# Side-chain recognition between a minibinder and a pentapeptide repeat protein

An arginine stands out among the loops on one face of a pentapeptide repeat-containing protein from Morganellaceae, the target in this study. Its side chain offers both a positively charged tip and a hydrocarbon stem, and around it lies a mixture of polar, charged and hydrophobic residues. A helical minibinder of 94 residues is modelled against this surface.

Target sequence: MINLYFESTDEIKKIDSDTLDGYDFSGELLHTAIFEGLSLQHASFEQANLRSANFAYCILNNTNFTSSLLMNTNFLGASLINCKLVNSKLSGAFFQDANLEGANLKNADLFAVNMNNANLKGANMNASRIMDATFTNAIFDKNTIWPEGFSPLKAGAKYVD

Starting binder sequence: MSEKQEKIAEEIAKELEKILKEAVEKGDKDDEKIKEKLKKVIKEKIKNFNALEILAIIKLVDRKLKIEYVKKFGDVLSEALDEAVEEVAEEQKQ

Computed backbone of the complex, before any changes:
């Protein structure tokens, strides 16, 4: 039994499982949920409402966030290796120090997203409103996909071989 | 976080909840009409703030909204919040 806490209410969501790895949260209302420091590898949040949720320092490798609402979500220092963020709404999301290696952000909305110091090697960054995101000291490589006309180097990201 | 942003967020949350409480009491099921009422309130309160301030205010609103309304109107609330932010941001670029 795992207790999930929220910033917006004292109500506790009890999850009848020994682990959140592989857990299916698809379509759930998880607004302001506190996942900080938990492991959620291979979990699904497809089409979930995660507005202002806290995933700081989570292990989210291979987690599916396809088409989810992630506005103002905190991913500080999280591991998001090979996660799916396709079609997600990420306005104001915070990925500082996060590891997004191999992540798929195709068609995500990056308005006011902070990716400073993030690892973007191999990521698909073909997302909308990328000009409104920050990338200071983020790292990328030859496998990172960028939208046509966007210069990660001018945005302060650093190429690594 | 400024006191002004906190005060505006609290005002938005209270006004949104008032609209939603009335919708419950009247049995109003017209989600599009409810969304437009919510959006109008949000846009009026955020229109004079810059993009970073707007996102900070909306994050505070998210934390202040009572879970009973989020559970019942979650999609309508999320759409109203997102559309209001997008429309104001577009208006500020033009």
């Amino acid at each position: 039994m795992i207790n999930l806490y929220f910033e917006s209410t004292d109500e506790i969501k009890k999850i009848d499982s020994d682990t959140l790895d592989g857990y299916d949260f698809s379509g759930e209302l998880l607004h302001t949920a506190i996942f900080e420091g938990l492991s959620l590898q291979h979990a699904s949040f497809e089409q979930a409402n995660l507005r202002s949720a806290n995933f700081a320092y989570c292990i989210l490798n291979n987690t599916n966030f396809t088409s989810s609402l992630l506005m103002n979500t905190n991913f500080l220092g999280a591991s998001l290796i090979n996660c799916k963020l396709v079609n997600s709404k990420l306005s104001g999301a915070f990925f500082q120090d996060a590891n997004l290696e191999g992540a798929n952000l195709k068609n995500a909305d990056l308005f006011a997203v902070n990716m400073n110091n993030a690892n973007l090697k191999g990521a698909n960054m073909n997302a909308s409103r990328i000009m409104d995101a920050t990338f200071t000291n983020a790292i990328f490589d030859k496998n990172t996909i960028w939208p046509e006309g966007f210069s990660p180097l001018k945005a302060g990201a650093k190429y690594v071989d | 976080m400024s006191e002004k942003q906190e005060k505006i967020a609290e005002e938005i949350a209270k006004e949104l909840e008032k609209i939603l409480k009335e919708a419950v009491e009247k049995g109003d099921k017209d989600d599009e009409k409810i969304k437009e009422k919510l959006k109008k309130v949000i846009k009026e309160k955020i229109k004079n703030f810059n993009a970073l301030e707007i996102l900070a205010i909306i994050k505070l609103v998210d934390r202040k909204l009572k879970i009973e309304y989020v559970k019942k109107f979650g999609d309508v609330l999320s759409e109203a919040l997102d559309e209001a932010v997008e429309e104001v941001a577009e208006e500020q670029k033009q």

The binder presents helices 3 and 4 to the target. In the starting design, binder D62 and D82 form salt bridges with the arginine, target R51, while binder L81 rests against it. Further out, binder R63, K71, E86 and K93 pair with target E7, E11, R129 and D132, respectively.

All structures and outcomes described here come from computation, and none from experiment. Each variant is made from the best design so far and compared with it.

## 1. D62W

Binder D62, on helix 3, forms a salt bridge with target R51, a hydrogen bond with target S52 and a backbone hydrogen bond with target H31. Once D62W is introduced, the predicted interaction between binder and target weakens greatly.

The tryptophan variant cannot be placed on the target with confidence, so its contacts are unknown. A bulky, neutral indole is probably a poor substitute for a small carboxylate in such polar surroundings. D62 stays.

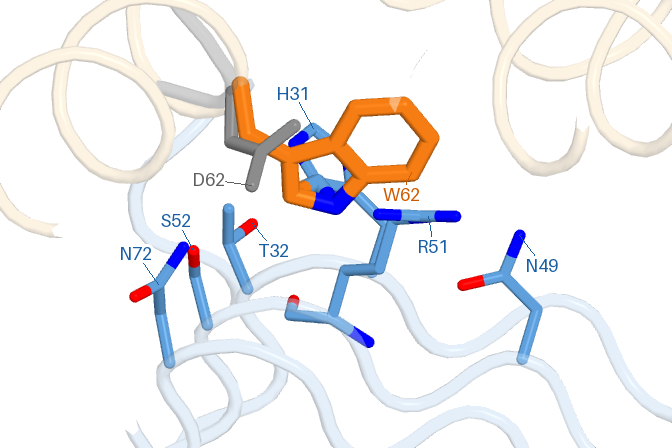
D62W beside target H31, R51, S52 and N72, with the old side chain in gray, the new one in orange and target residues in blue. The close-ups each come from a single predicted structure, whose polar contacts are dashed; the text counts only contacts that most of the models share.

## 2. L81K

Binder L81, on helix 4, lays its nonpolar side chain against target R51. With L81K in place, the design is predicted to become a weaker binder.

The lysine still lies against R51, but it brings a positive charge close to the arginine's own. Repulsion is the likely cost, and a new contact between binder L55 and target A112 does not make up for it. The leucine is retained.

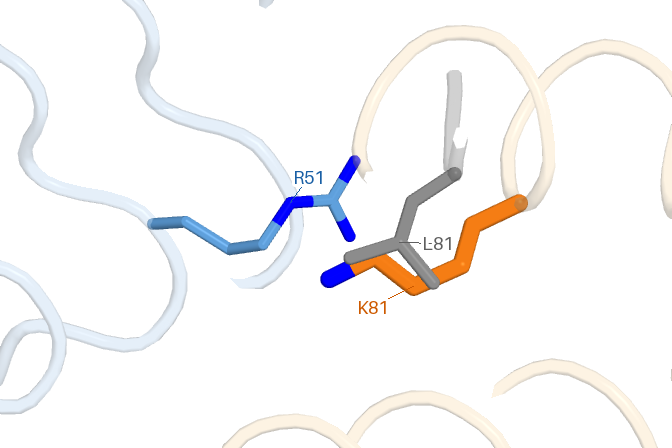
L81K shown with target R51.

## 3. S78N

Binder S78, on helix 4, only grazes target N49, R51 and L69. The S78N variant is predicted to bind the target better, and it is kept.

The asparagine settles against target M71. Its greater length probably lets it span a gap that serine leaves open.

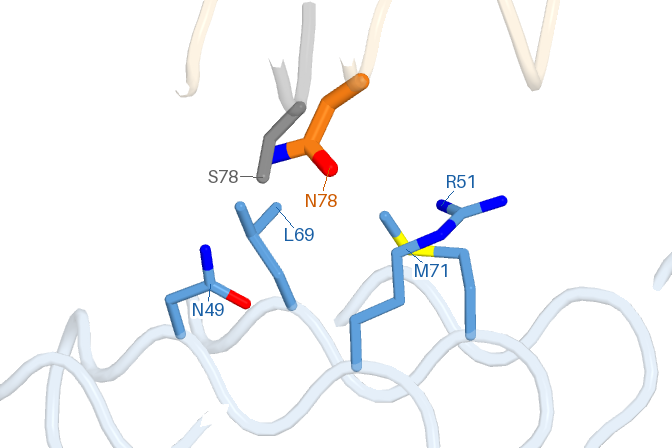
S78N among target N49, R51, L69 and M71.

## 4. K71M

In the best design so far, binder K71 on helix 4 leans on target L29. The computed affinity of the K71M variant declines relative to that design.

Methionine preserves the L29 contact, and binder L55 and E86 gain packing against target A112 and R129, so the contacts do not readily explain the decline. The lysine pairs with target E11 in the starting design, which suggests that its charge may be useful even without a steady salt bridge. K71 stays.

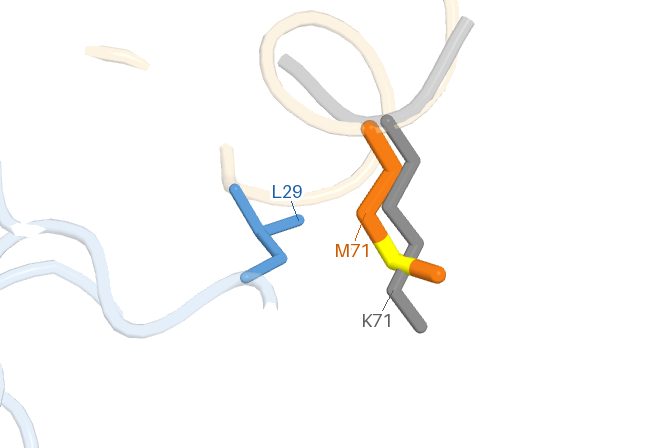
K71M next to target L29.

## 5. D82S

Binder D82, on helix 4, forms a salt bridge with target R51 and touches target M71. Examined in silico, D82S looks like a downgrade.

Serine scarcely reaches M71 and cannot replace the salt bridge, and binder D62 also loses its packing against R51. Binder I67, K71 and N78 gain contacts with target T9, E11 and R51, respectively, but the loss of a negative charge beside the arginine appears to matter more. The edit is dropped.

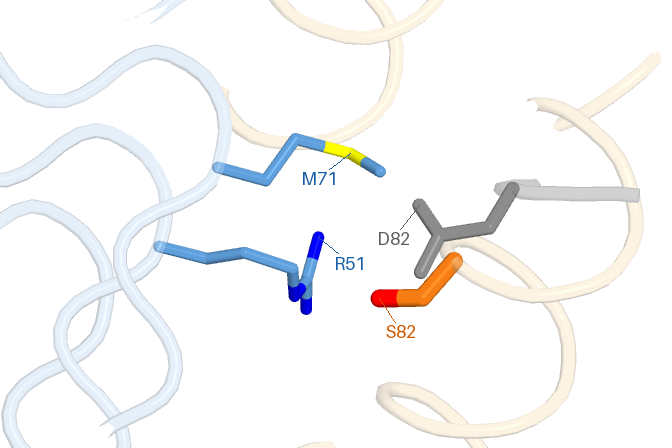
D82S with target R51 and M71.

## 6. N78D

Binder N78 rests on target M71, and aspartate offers nearly the same shape with a negative charge. With N78D, the predicted affinity goes up.

D78 keeps the M71 contact, hydrogen-bonds to target N49 and lies against target R51 in a salt bridge. Because size hardly changes, the carboxylate is the likely source of the gain. The arginine now has binder D62, D78 and D82 around it, and this variant becomes the best design so far.

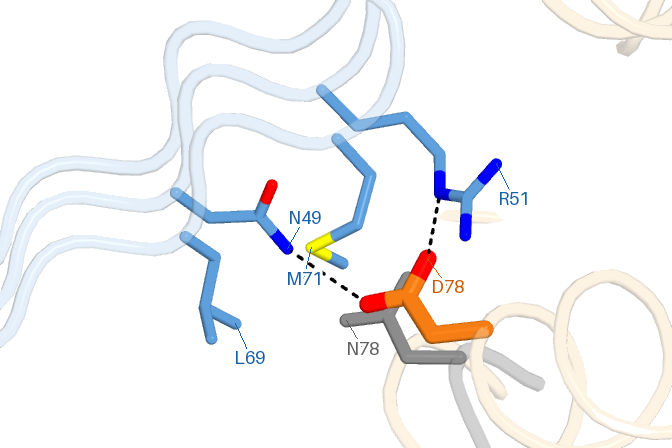
N78D among target N49, R51, L69 and M71.

## 7. D28S

Binder D28 lies in a loop and makes no lasting contact with the target. Once D28S is introduced, the modelled interaction persists essentially unaltered.

The serine does not engage the target either, which presumably explains why this acid can be removed at little cost. The edit is not carried forward.

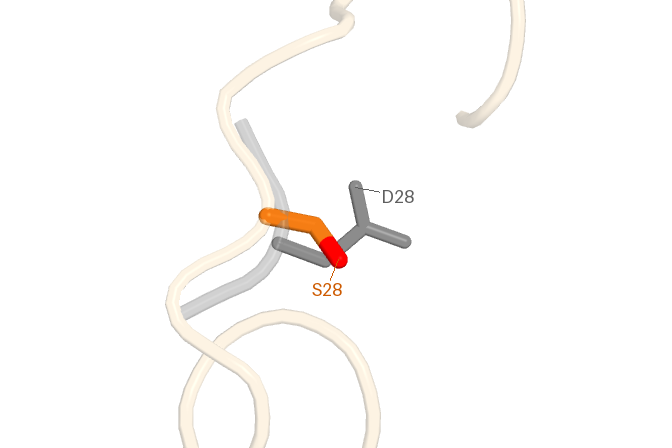
D28S, with no target residue near enough to draw.

## 8. E86M

Binder E86, on helix 4, lies against target F111 and forms a salt bridge with target R129. With E86M, the design is expected to become a much weaker binder.

Methionine touches R129 but cannot pair with its charge. Binder L55 and A89 pick up contacts with target G92 and F111, yet nonpolar packing seems a poor exchange for this ion pair. E86 stays.

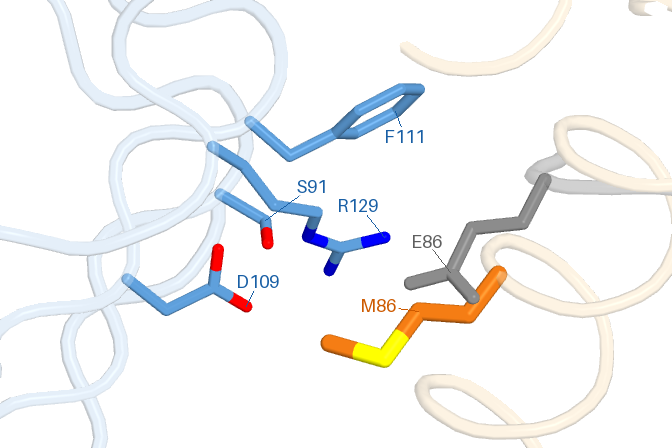
E86M with target S91, D109, F111 and R129.

## 9. L65I

Binder L65, in the loop between helices 3 and 4, just brushes target S8. The L65I variant binds better in the prediction and is carried forward.

Isoleucine makes the same marginal contact with S8, so the interface offers no explanation. Branching closer to the backbone might steady the loop, but that is conjecture.

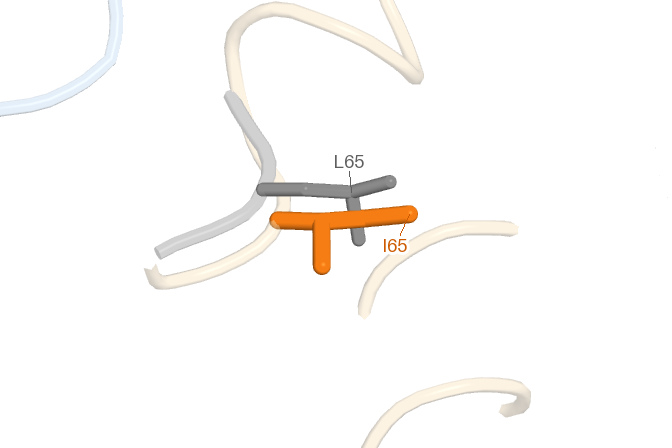
L65I, with no target residue within drawing range.

## 10. E17N

Binder E17 belongs to helix 1 and has no stable partner on the target. In silico, the affinity of the E17N variant is about on par with that of the best design so far.

The asparagine likewise finds no partner, so the position probably contributes little to recognition. The glutamate is left in place.

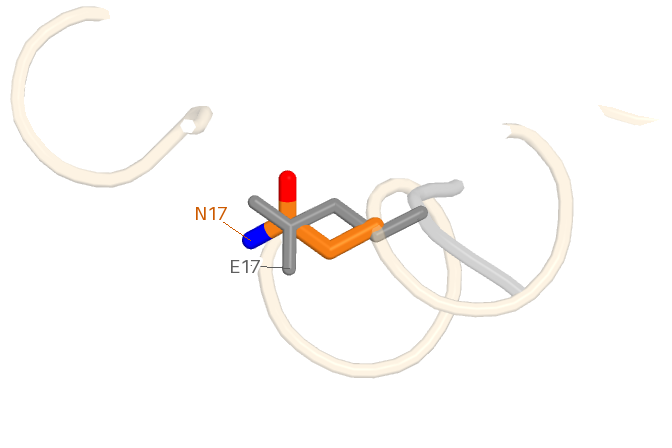
E17N, with no target residue close enough to appear.

## 11. D62Q

In the best design so far, binder D62 forms a salt bridge with target R51, hydrogen bonds with target S52 and N72, and a backbone hydrogen bond with target H31. Checked computationally, D62Q looks like a severe downgrade.

No reliable arrangement of the complex emerges. Glutamine can form hydrogen bonds, but it is neutral and longer than aspartate. Taken with the tryptophan result, this suggests a need for negative charge, compactness or both. D62 is retained.

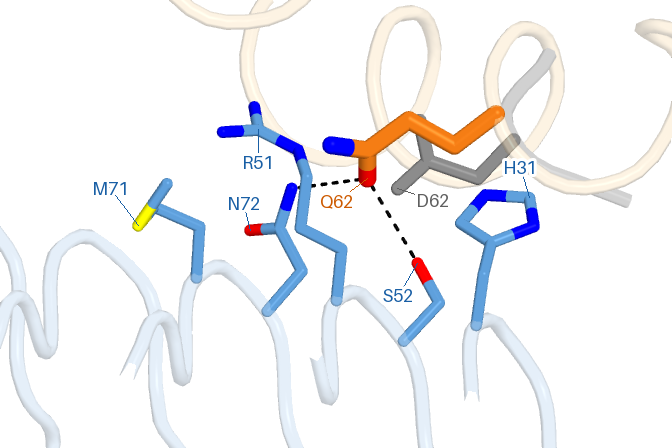
D62Q among target H31, R51, S52, M71 and N72.

## 12. D82W

Binder D82 continues to form its salt bridge with target R51. With D82W, the predicted affinity falls sharply.

The tryptophan spreads over target M71, N72 and S91, but the salt bridge is gone, and binder E86 loses its contact with target F111. Since small serine and large tryptophan both do worse than aspartate, the missing charge is the likely common cause, with bulk perhaps adding to the penalty here. The edit is discarded.

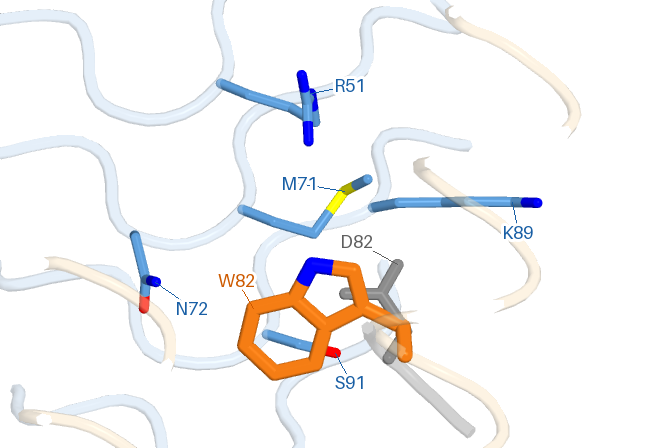
D82W with target R51, M71, N72, K89 and S91.

## 13. L55M

Binder L55, on helix 3, sits against target A112 in the best design so far. Once L55M is introduced, the computed interaction weakens.

Methionine reaches target S91, G92 and F111 and makes a backbone hydrogen bond with target N72, while binder D82 and V85 gain contacts with target M71 and F111. However, binder D62 loses its hydrogen bond to N72, and binder R63 and D78 lose packing against target E7 and M71. The longer side chain may shift the binder, gaining local contacts at the expense of more useful ones. L55 stays.

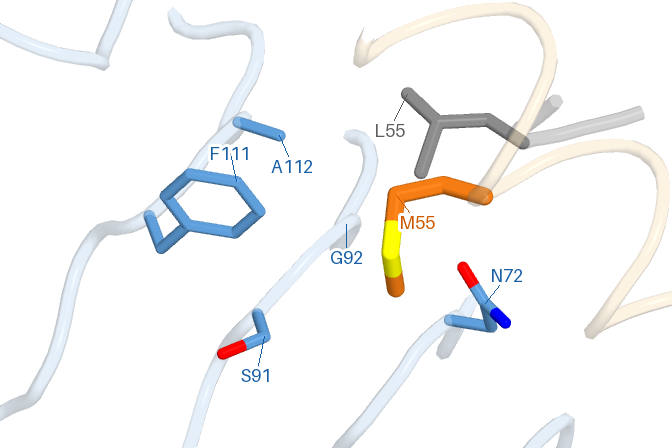
L55M with target N72, S91, G92, F111 and A112.

## 14. A51L

Binder A51, on helix 3, has no consistent contact with the target. With A51L, the design is predicted to become a tighter binder.

The leucine just reaches target A112. It may extend the hydrophobic edge beside binder L55, one helical turn away, although so faint a contact explains the gain only in part. The edit is carried forward.

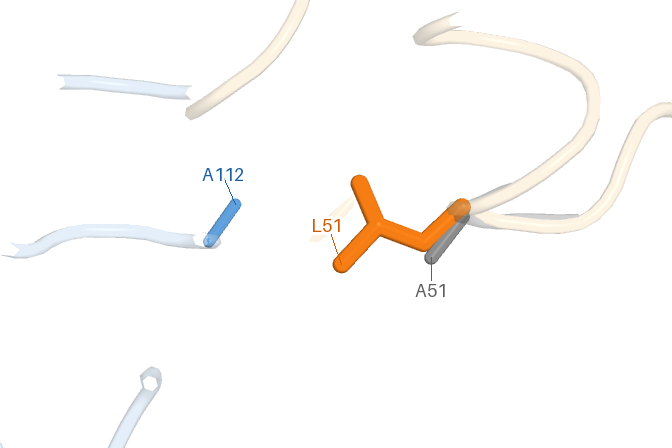
A51L near target A112.

## 15. D62H

Binder D62 nestles against target R51 and S52, pairing with the arginine's charge and hydrogen-bonding to target S52 and N72. The D62H variant is predicted to bind far worse, and it is dropped.

The position of the binder on the target is again uncertain. Histidine, like glutamine and tryptophan, is larger than aspartate and lacks its negative charge, so it probably cannot sustain the same polar network. These substitutions do not separate the effect of size from that of charge.

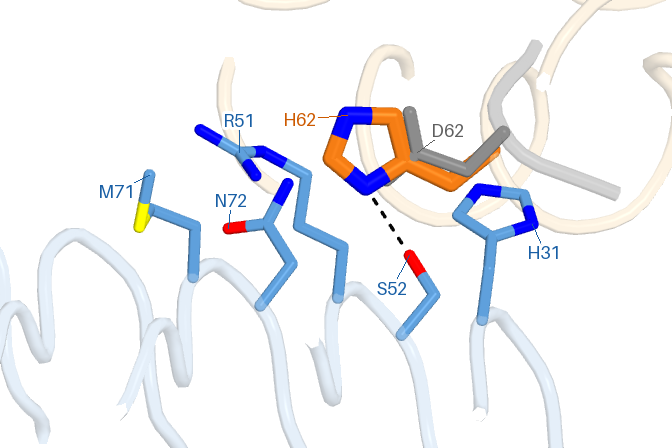
D62H among target H31, R51, S52, M71 and N72.

## 16. K59D

Binder K59, on helix 3, makes only glancing contact with target S52 and N72. The modelled affinity of the K59D variant declines relative to the best design so far.

Aspartate skims the same residues, so the contacts leave the result unexplained. It may repel binder D62 on the next turn, or suit the helix less well than lysine does. K59 is retained.

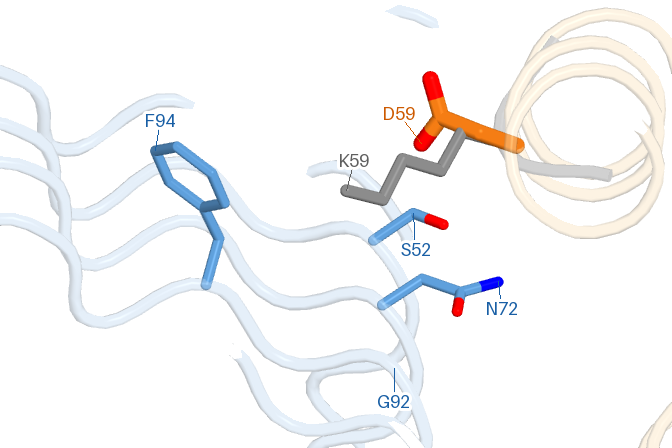
K59D with target S52, N72, G92 and F94.

## What the target asks of a binder

The best design overall is variant 14, which carries A51L/L65I/S78D, the last by way of asparagine. It ranks far above the starting design in the predictions, and its interface is modelled with confidence.

Final binder sequence: MSEKQEKIAEEIAKELEKILKEAVEKGDKDDEKIKEKLKKVIKEKIKNFNLLEILAIIKLVDRKIKIEYVKKFGDVLDEALDEAVEEVAEEQKQ

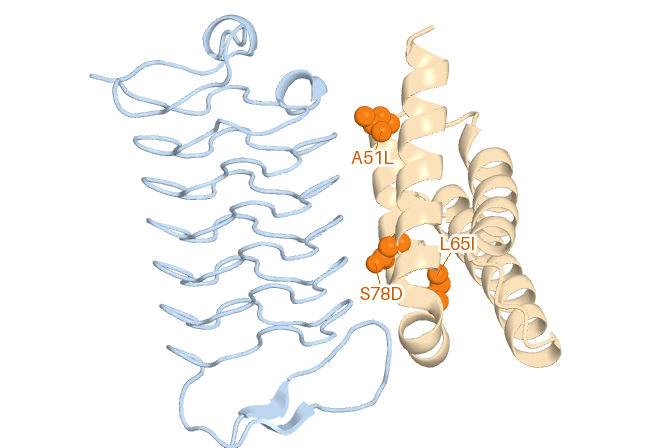
The whole final complex, with the target in pale blue, the binder in pale orange and the side chains that differ from the start as orange spheres.

Above all, the predictions favor short acidic side chains around target R51. Binder D62 tolerates none of the replacements tried, D82 outperforms both a smaller and a larger neutral residue, and aspartate at binder position 78 does better than asparagine, which does better than serine. A nonpolar leucine at binder position 81 completes this group. Further along helix 4, the predictions strongly favor glutamate over methionine at position 86, opposite target R129.

Around these charged contacts, they favor leucine at binder positions 51 and 55 near target A112, isoleucine at 65, and lysine at 59 and 71. Binder R63 and K93 pair with target E7 and D132, binder I67 covers target T9, and binder V70 covers target L29 and H31, although no variant tests these positions.

The changes to avoid, on this computed evidence, are removing an acid that pairs with a target arginine, placing a positive charge beside target R51, and accepting extra hydrophobic contact at the cost of established salt bridges or hydrogen bonds.